Client: The target is a nuclear transport factor 2 family protein from Corallococcus. What is the site like?

Consultant: It spans a helix bearing aromatic and acidic side chains, neighboring loops, and strands with hydrophobic patches. All structures and outcomes here are computed, not measured.

Client: The target sequence is: MNDIRLTVEAFLQWWSSPKDFPAFSTRFAPGFSYRQEPDGMSDEDAVWFHEEKVPWTGLKVVEQEIAGNTASLVLEGDDPVTLLRMRASLKLMIQGAQVVSVSERIKILD

The starting design, a helical minibinder, is: MTPLEEKEEKAVGNIEEPMEELQKETGISKEEVEELMEKAMTDPGFVTKFMDKVEEKVPDPEKVEKIKPLMFLIVQLIKVAALFAEKAKE

Modelled complex:
């Protein structure tokens, strides 16, 4: 029960509702990587996009696994812009209290 | 038209309108908007640099605030198209 679990929870708060947690942007490590798939948008542009978009509604954490310095998350929610149900598969690498990398894959659900 | 193509059309709408409005509001050429569409996904930091260029060209902060949603909408539509392209492979 230590800093990696707390950092994952802070990331989830920011990811779910970025405008309510603007200070989280300082938790990305210098030289961090962030990649959004399938489109390929990355790093500061990916963070910018995520912070500017309309957040999904009804967000649920479907899976969460923390192993060493990594976390794997599966989230599902409704995108109010497209009116589609979505799944995000996220893999985080964390060092100390900072996020070193994010791999994010978005998929349309049936 | 397939059911998937119908869902995409409803979700994406008409990308031409925000592209034309961005050109009108900024004086940026069609070619520069097309460059945004090509490089937003492939060039790290391109969107951020593009926004800096807009702020240099358009000194009126009220006008910049009108332009930002147009840029965001264009990027969003490209990303939605990528989601549908992946869905179509299933």
């Amino acid at each position: 029960m230590n800093d990696i679990r707390l950092t994952v929870e802070a990331f989830l708060q920011w990811w779910s509702s970025p405008k309510d947690f603007p200070a989280f942007s300082t938790r990305f490590a210098p030289g961090f990587s962030y990649r959004q798939e399938p489109d390929g948008m990355s790093d500061e542009d990916a963070v910018w996009f995520h912070e500017e978009k309309v957040p999904w509604t009804g967000l649920k954490v479907v899976e969460q696994e923390i192993a060493g310095n990594t976390a794997s998350l599966v989230l599902e929610g409704d995108d109010p812009v497209t009116l589609l149900r979505m799944r995000a598969s996220l893999k985080l690498m964390i060092q100390g209290a900072q996020v070193v990398s994010v791999s994010e894959r978005i998929k349309i659900l049936d | 038209m397939t059911p998937l193509e119908e869902k995409e059309e409803k979700a994406v709408g008409n990308i031409e309108e925000p592209m034309e409005e961005l050109q009108k509001e900024t004086g940026i050429s069609k070619e520069e908007v097309e460059e945004l569409m090509e490089k937003a996904m492939t060039d790290p930091g391109f969107v951020t640099k593009f926004m800096d260029k807009v702020e240099e060209k358009v000194p009126d902060p009220e006008k910049v605030e009108k332009i930002k949603p147009l840029m965001f909408l264009i990027v969003q539509l490209i990303k939605v198209a990528a989601l549908f392209a992946e869905k179509a492979k299933e």

What does changing the binder's lysine 79 to valine do?

Consultant: Predicted affinity decreases sharply. In the binder's fourth helix, Lys79 forms a salt bridge with target Asp39, hydrogen-bonds to Gln36 and lies against Met41 and Phe49. Valine keeps no stable contact, presumably lacking both reach and charge.

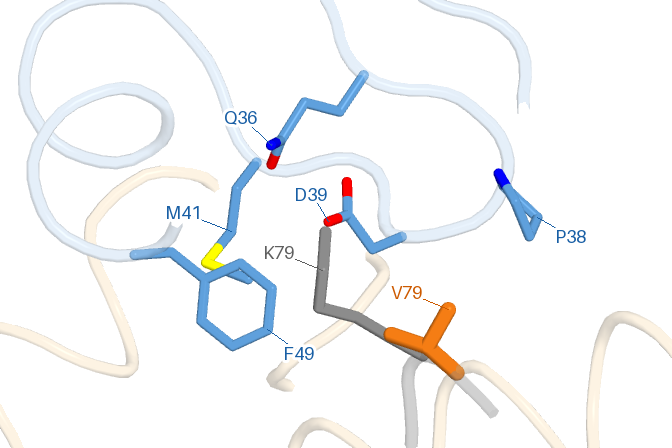
Lysine 79 to valine near target Gln36, Asp39 and Phe49, with the old side chain gray, the new one orange and target residues blue. Dashes in these pictures mark polar contacts in a single prediction; a bond that most other predictions lack is treated as absent in the text.

Client: And phenylalanine 46 to aspartate, in the third helix?

Consultant: That mutant is predicted to bind worse. The backbone hydrogen bond from binder position 46 to target Asp45 disappears. A new negative charge may be unwelcome near that acidic residue.

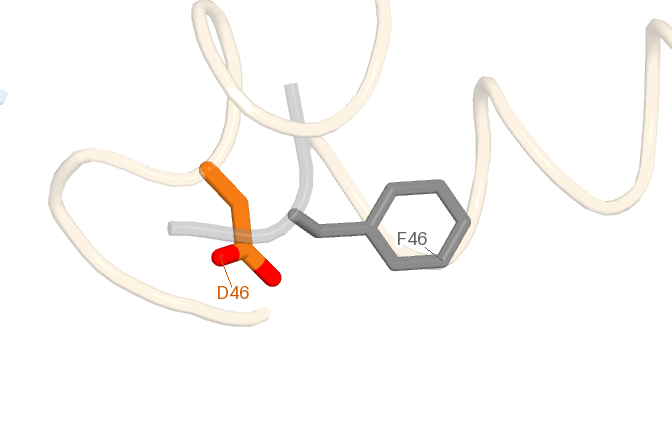
Phenylalanine 46 to aspartate, with the old binder laid onto the new pose and no target residue close enough to draw.

Client: What about phenylalanine 84 to histidine?

Consultant: The calculation strongly disfavors it. Both rings touch target Leu84 and Ile108, so the contacts alone explain little. Those greasy side chains probably suit the less polar phenylalanine.

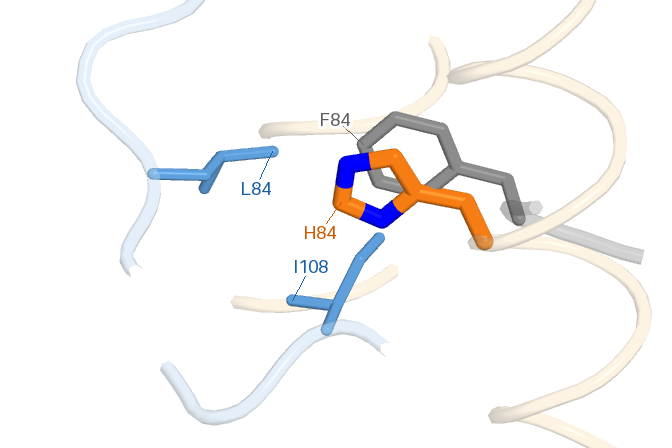
Phenylalanine 84 to histidine beside target Leu84 and Ile108.

Client: Suppose we combine glycine 45 to alanine, phenylalanine 72 to leucine and lysine 87 to asparagine?

Consultant: The mutant is predicted to bind much more weakly. Binder Ala45 loses the backbone bond to target Asp45, and Leu72 misses target Lys53. Asn87 gives up a salt bridge to target Asp110 and a hydrogen bond to the Ile108 backbone. Any of these could matter.

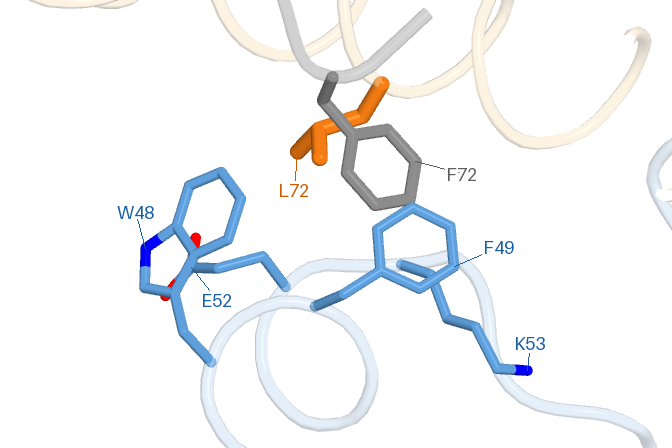
Phenylalanine 72 to leucine beside target Trp48, Phe49, Glu52 and Lys53.

Client: How does leucine 83 to lysine fare?

Consultant: It is predicted to be very harmful. Binder Leu83 nestles among target Pro38, Met86, Ile106 and Ile108. Lysine holds none of them and the binder shifts, probably because burying a charge there is costly.

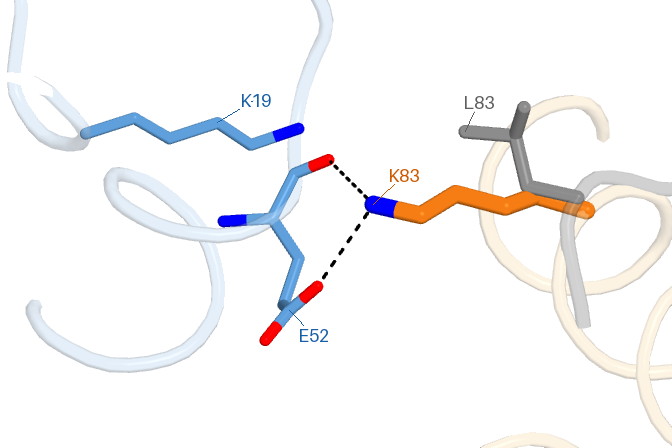
Leucine 83 to lysine near target Lys19 and Glu52, with the old binder laid onto the new pose.

Client: What of methionine 51 to glutamine, phenylalanine 72 to tryptophan and valine 80 to proline?

Consultant: Together they are heavily disfavored by the calculation, which finds no reliable placement for the binder. The original residues touch target Trp48, the patch around Phe49, and Thr82, respectively. Proline could disrupt the fourth helix, but its effect is not isolated.

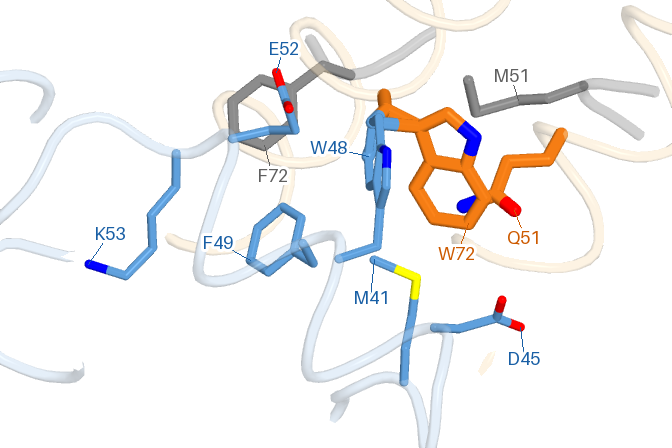
Phenylalanine 72 to tryptophan and methionine 51 to glutamine near target Trp48, Phe49 and Glu52.

Client: And aspartate 43 to asparagine, leucine 83 to tyrosine and phenylalanine 84 to threonine?

Consultant: Predicted affinity decreases greatly, and the binding arrangement becomes uncertain. Binder Asp43 only grazes the target, so I suspect the other two. Tyrosine may crowd the patch around target Ile108, while threonine would cover less of it.

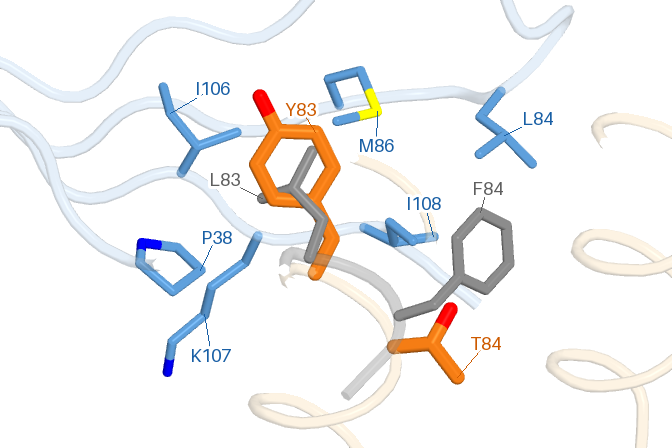
Leucine 83 to tyrosine and phenylalanine 84 to threonine near target Leu84, Met86 and Ile108.

Client: What about glycine 45 to methionine, phenylalanine 84 to tyrosine and lysine 87 to arginine?

Consultant: This mutant is predicted to bind far worse, with no trustworthy model of the complex. Added bulk could disturb the binder's loop at target Asp45 or its fit against Ile108; the causes cannot be separated.

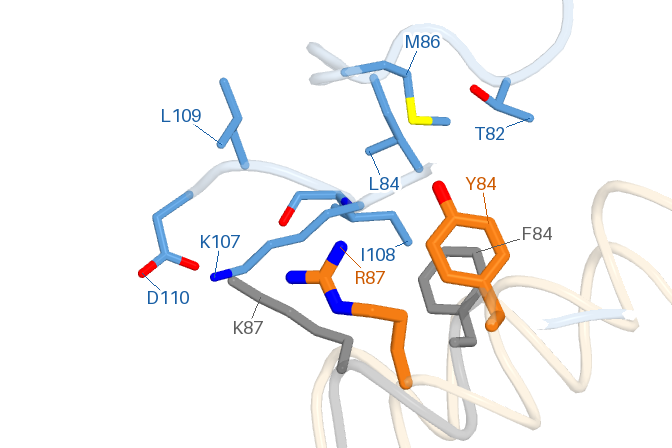
Phenylalanine 84 to tyrosine and lysine 87 to arginine, laid onto the earlier pose near target Leu84, Ile108 and Asp110.

Client: How about glutamine 76 to leucine?

Consultant: Predicted affinity increases greatly, making this the best design so far. Both side chains touch target Phe49 and Val81, but leucine likely suits these nonpolar partners better than an amide does. Binder Met71 also gains contact with target Trp48, while Phe72 loses it.

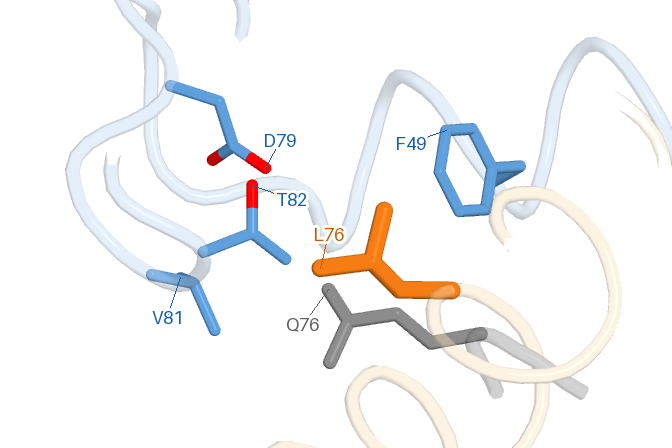
Glutamine 76 to leucine beside target Phe49 and Val81.

Client: Keeping Leu76, what if we add lysine 7 to tryptophan, alanine 40 to arginine and proline 44 to serine?

Consultant: The set is predicted to be very harmful. Binder Trp7 still touches target Leu84, Arg40 gains a salt bridge to target Asp39, and Ser44 hydrogen-bonds to target Asp43. A few packing contacts vanish elsewhere, but nothing clearly explains the drop.

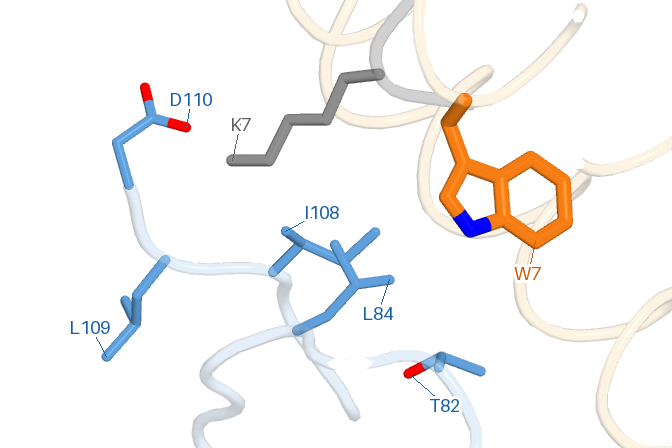
Lysine 7 to tryptophan near target Leu84 and Leu109.

Client: And alanine 11 to glutamine, phenylalanine 46 to leucine and lysine 79 to arginine?

Consultant: The calculation disfavors these by a wide margin. Binder Gln11 trades target Leu84 for Thr82, and Leu46 keeps its backbone bond. Arg79 leaves target Asp39 and Phe49 and pairs with Glu104, suggesting that positive charge alone does not reproduce lysine's fit.

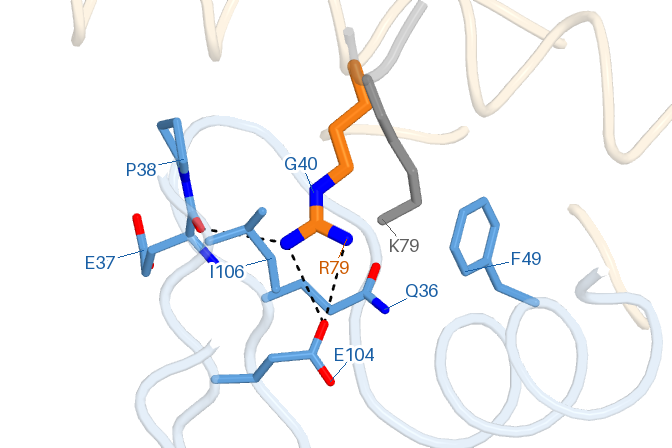
Lysine 79 to arginine near target Gln36, Glu37 and Glu104.

Client: What about phenylalanine 72 to tyrosine, lysine 79 to glutamate and phenylalanine 84 to leucine?

Consultant: Much weaker binding is predicted, with no dependable placement. Binder Glu79 would face target Asp39 with a like charge, a plausible cause, though both aromatic anchors change too.

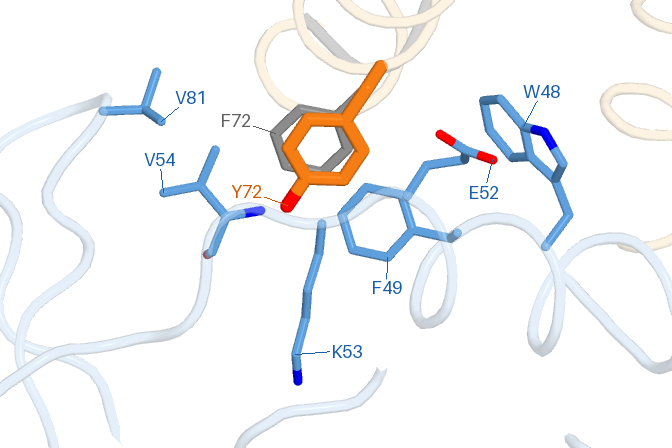
Phenylalanine 72 to tyrosine, laid onto the earlier pose near target Trp48, Phe49 and Glu52.

Client: How do methionine 51 to isoleucine, aspartate 52 to lysine and phenylalanine 72 to tryptophan fare?

Consultant: The mutant is predicted to bind more tightly and becomes the best design so far. Binder Trp72 keeps target Phe49, Glu52, Lys53 and Val54, adds Trp48 and Val81, and hydrogen-bonds to the Phe49 backbone. Its larger ring and NH group may help, though the replacements are not separated. Binder Ile51 still touches Trp48, and position 52 has no lasting contact either way. In the first helix, binder Asn14 and Ile15 now meet target Thr82.

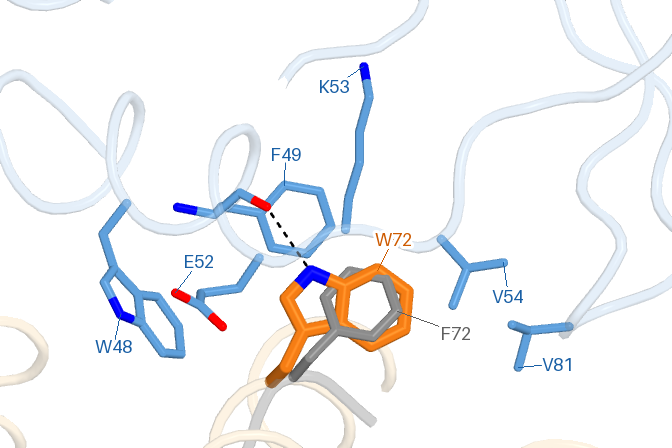
Phenylalanine 72 to tryptophan among target Trp48, Phe49, Glu52, Lys53, Val54 and Val81.

Client: Carrying those forward, what of alanine 11 to glutamate, aspartate 43 to leucine and lysine 79 to leucine?

Consultant: Predicted affinity decreases steeply, and the binder's position is unresolved. Leucine cannot make Lys79's polar bonds to target Gln36 and Asp39, and binder Glu11 would put a charge beside target Leu84. Either could contribute.

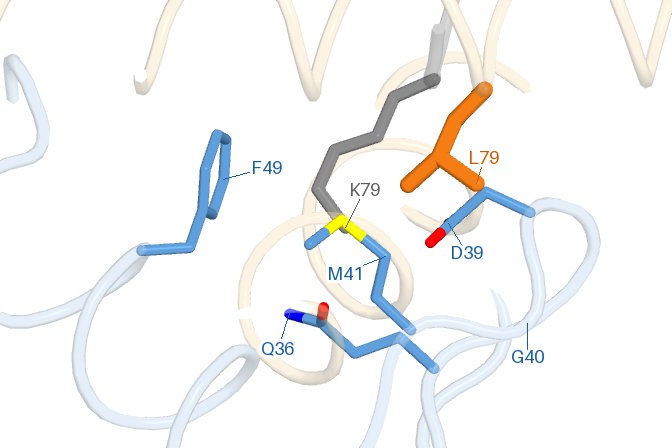
Lysine 79 to leucine, laid onto the earlier pose near target Gln36, Asp39 and Phe49.

Client: And lysine 7 to glutamine, aspartate 43 to glutamate and tryptophan 72 to phenylalanine?

Consultant: That mutant is predicted to bind much worse. Binder Phe72 loses target Trp48, Val54, Val81 and the backbone hydrogen bond, while Gln7 loses a bond to the target's Leu109 backbone. Position 43 stays peripheral. This supports tryptophan's value without isolating it.

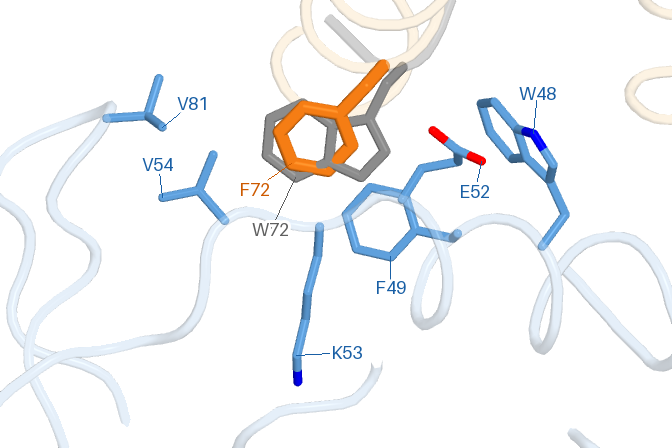
Tryptophan 72 to phenylalanine near target Trp48, Phe49, Val54 and Val81.

Client: What about proline 44 to alanine, tryptophan 72 to glutamine and leucine 76 to proline?

Consultant: They are strongly disfavored by the calculation. Binder Gln72 retains only target Glu52 and Lys53, Pro76 loses target Thr82, and Ala44 merely brushes target Asp39. The binder shifts, perhaps from losing a large ring and straining its helix with proline.

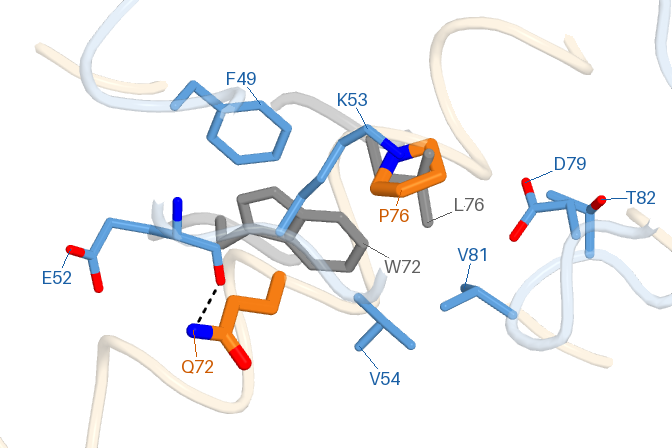
Tryptophan 72 to glutamine and leucine 76 to proline near target Phe49, Glu52 and Val81.

Client: And glycine 45 to alanine, lysine 79 to arginine and glutamate 86 to tyrosine?

Consultant: The combination is predicted to be highly harmful, leaving no credible arrangement. Tyrosine cannot keep binder Glu86's salt bridge with target Arg105, and the other replacements each appear in earlier disfavored mutants.

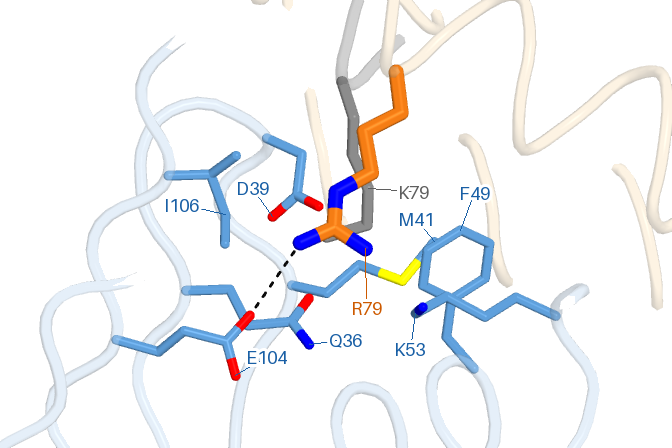
Lysine 79 to arginine near target Gln36, Asp39 and Glu104.

Client: How about valine 47 to tyrosine, isoleucine 51 to serine and leucine 76 to methionine?

Consultant: A large decrease in affinity is predicted. Binder Tyr47 adds contacts with target Met41 and Phe49, but Ser51 hardly reaches Trp48 and Met76 loses Phe49. The added ring seemingly cannot make up for that packing, or may itself intrude.

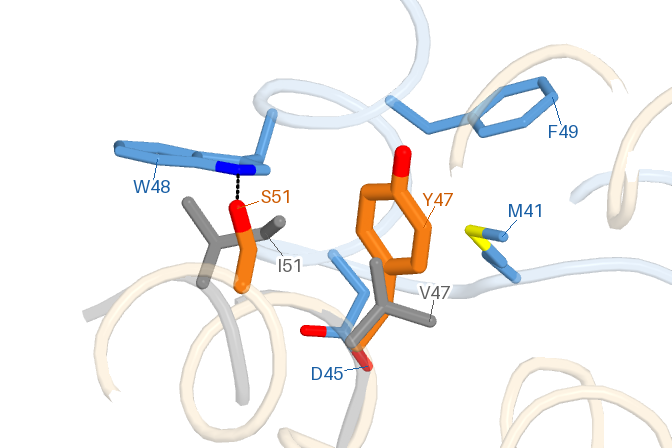
Valine 47 to tyrosine and isoleucine 51 to serine near target Met41, Trp48 and Phe49.

Client: What does lysine 68 to leucine do?

Consultant: It is predicted to bind far more weakly. Binder Lys68 only skims target Trp48 and Glu52, whereas leucine rests against Glu52. Losing a positive charge near that acid may hurt, and the first helix loses contacts with target Thr82 and Leu109, but the drop's size is not well explained.

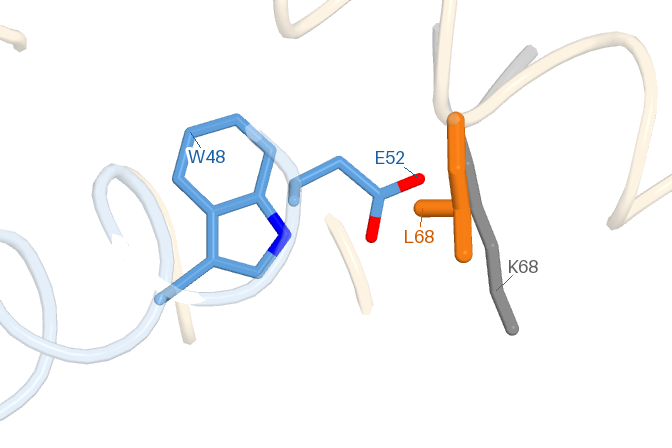
Lysine 68 to leucine beside target Trp48 and Glu52.

Client: Which design is best overall?

Consultant: The one carrying glutamine 76 to leucine, methionine 51 to isoleucine, aspartate 52 to lysine and phenylalanine 72 to tryptophan. It is predicted to bind far better than the start, with a confidently modelled interface.

Its sequence is: MTPLEEKEEKAVGNIEEPMEELQKETGISKEEVEELMEKAMTDPGFVTKFIKKVEEKVPDPEKVEKIKPLMWLIVLLIKVAALFAEKAKE

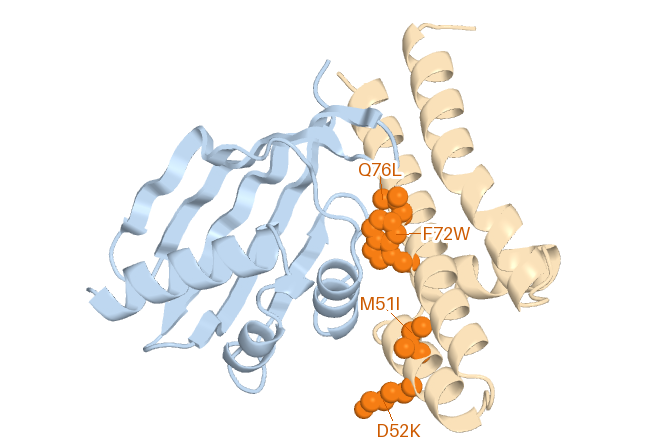
The final complex, with the target pale blue, the binder pale orange and side chains that differ from the start as orange spheres.

Client: So what does this target want from a binder?

Consultant: The predictions favor a fourth helix that covers two hydrophobic patches, with a lysine between them. Binder Leu76 and Trp72 suit the patch around target Phe49 and Val81, with Ile51 against neighboring Trp48. Binder Leu83 and Phe84 suit the patch around target Ile108, and Lys79 reaches target Gln36 and Asp39. Single replacements support positions 76, 79, 83 and 84, and also keeping Lys68; the evidence for 51 and 72 comes from combinations.

Around that core, the favored design has Gly45 and the start of the third helix hydrogen-bonding to target Asp45, while binder Glu86, Lys87 and Glu90 pair with target Arg105, Asp110 and Lys107. The predictions argue against polar side chains on the hydrophobic patches, replacing Lys79, an acid at position 46 and, less directly, proline within the fourth helix.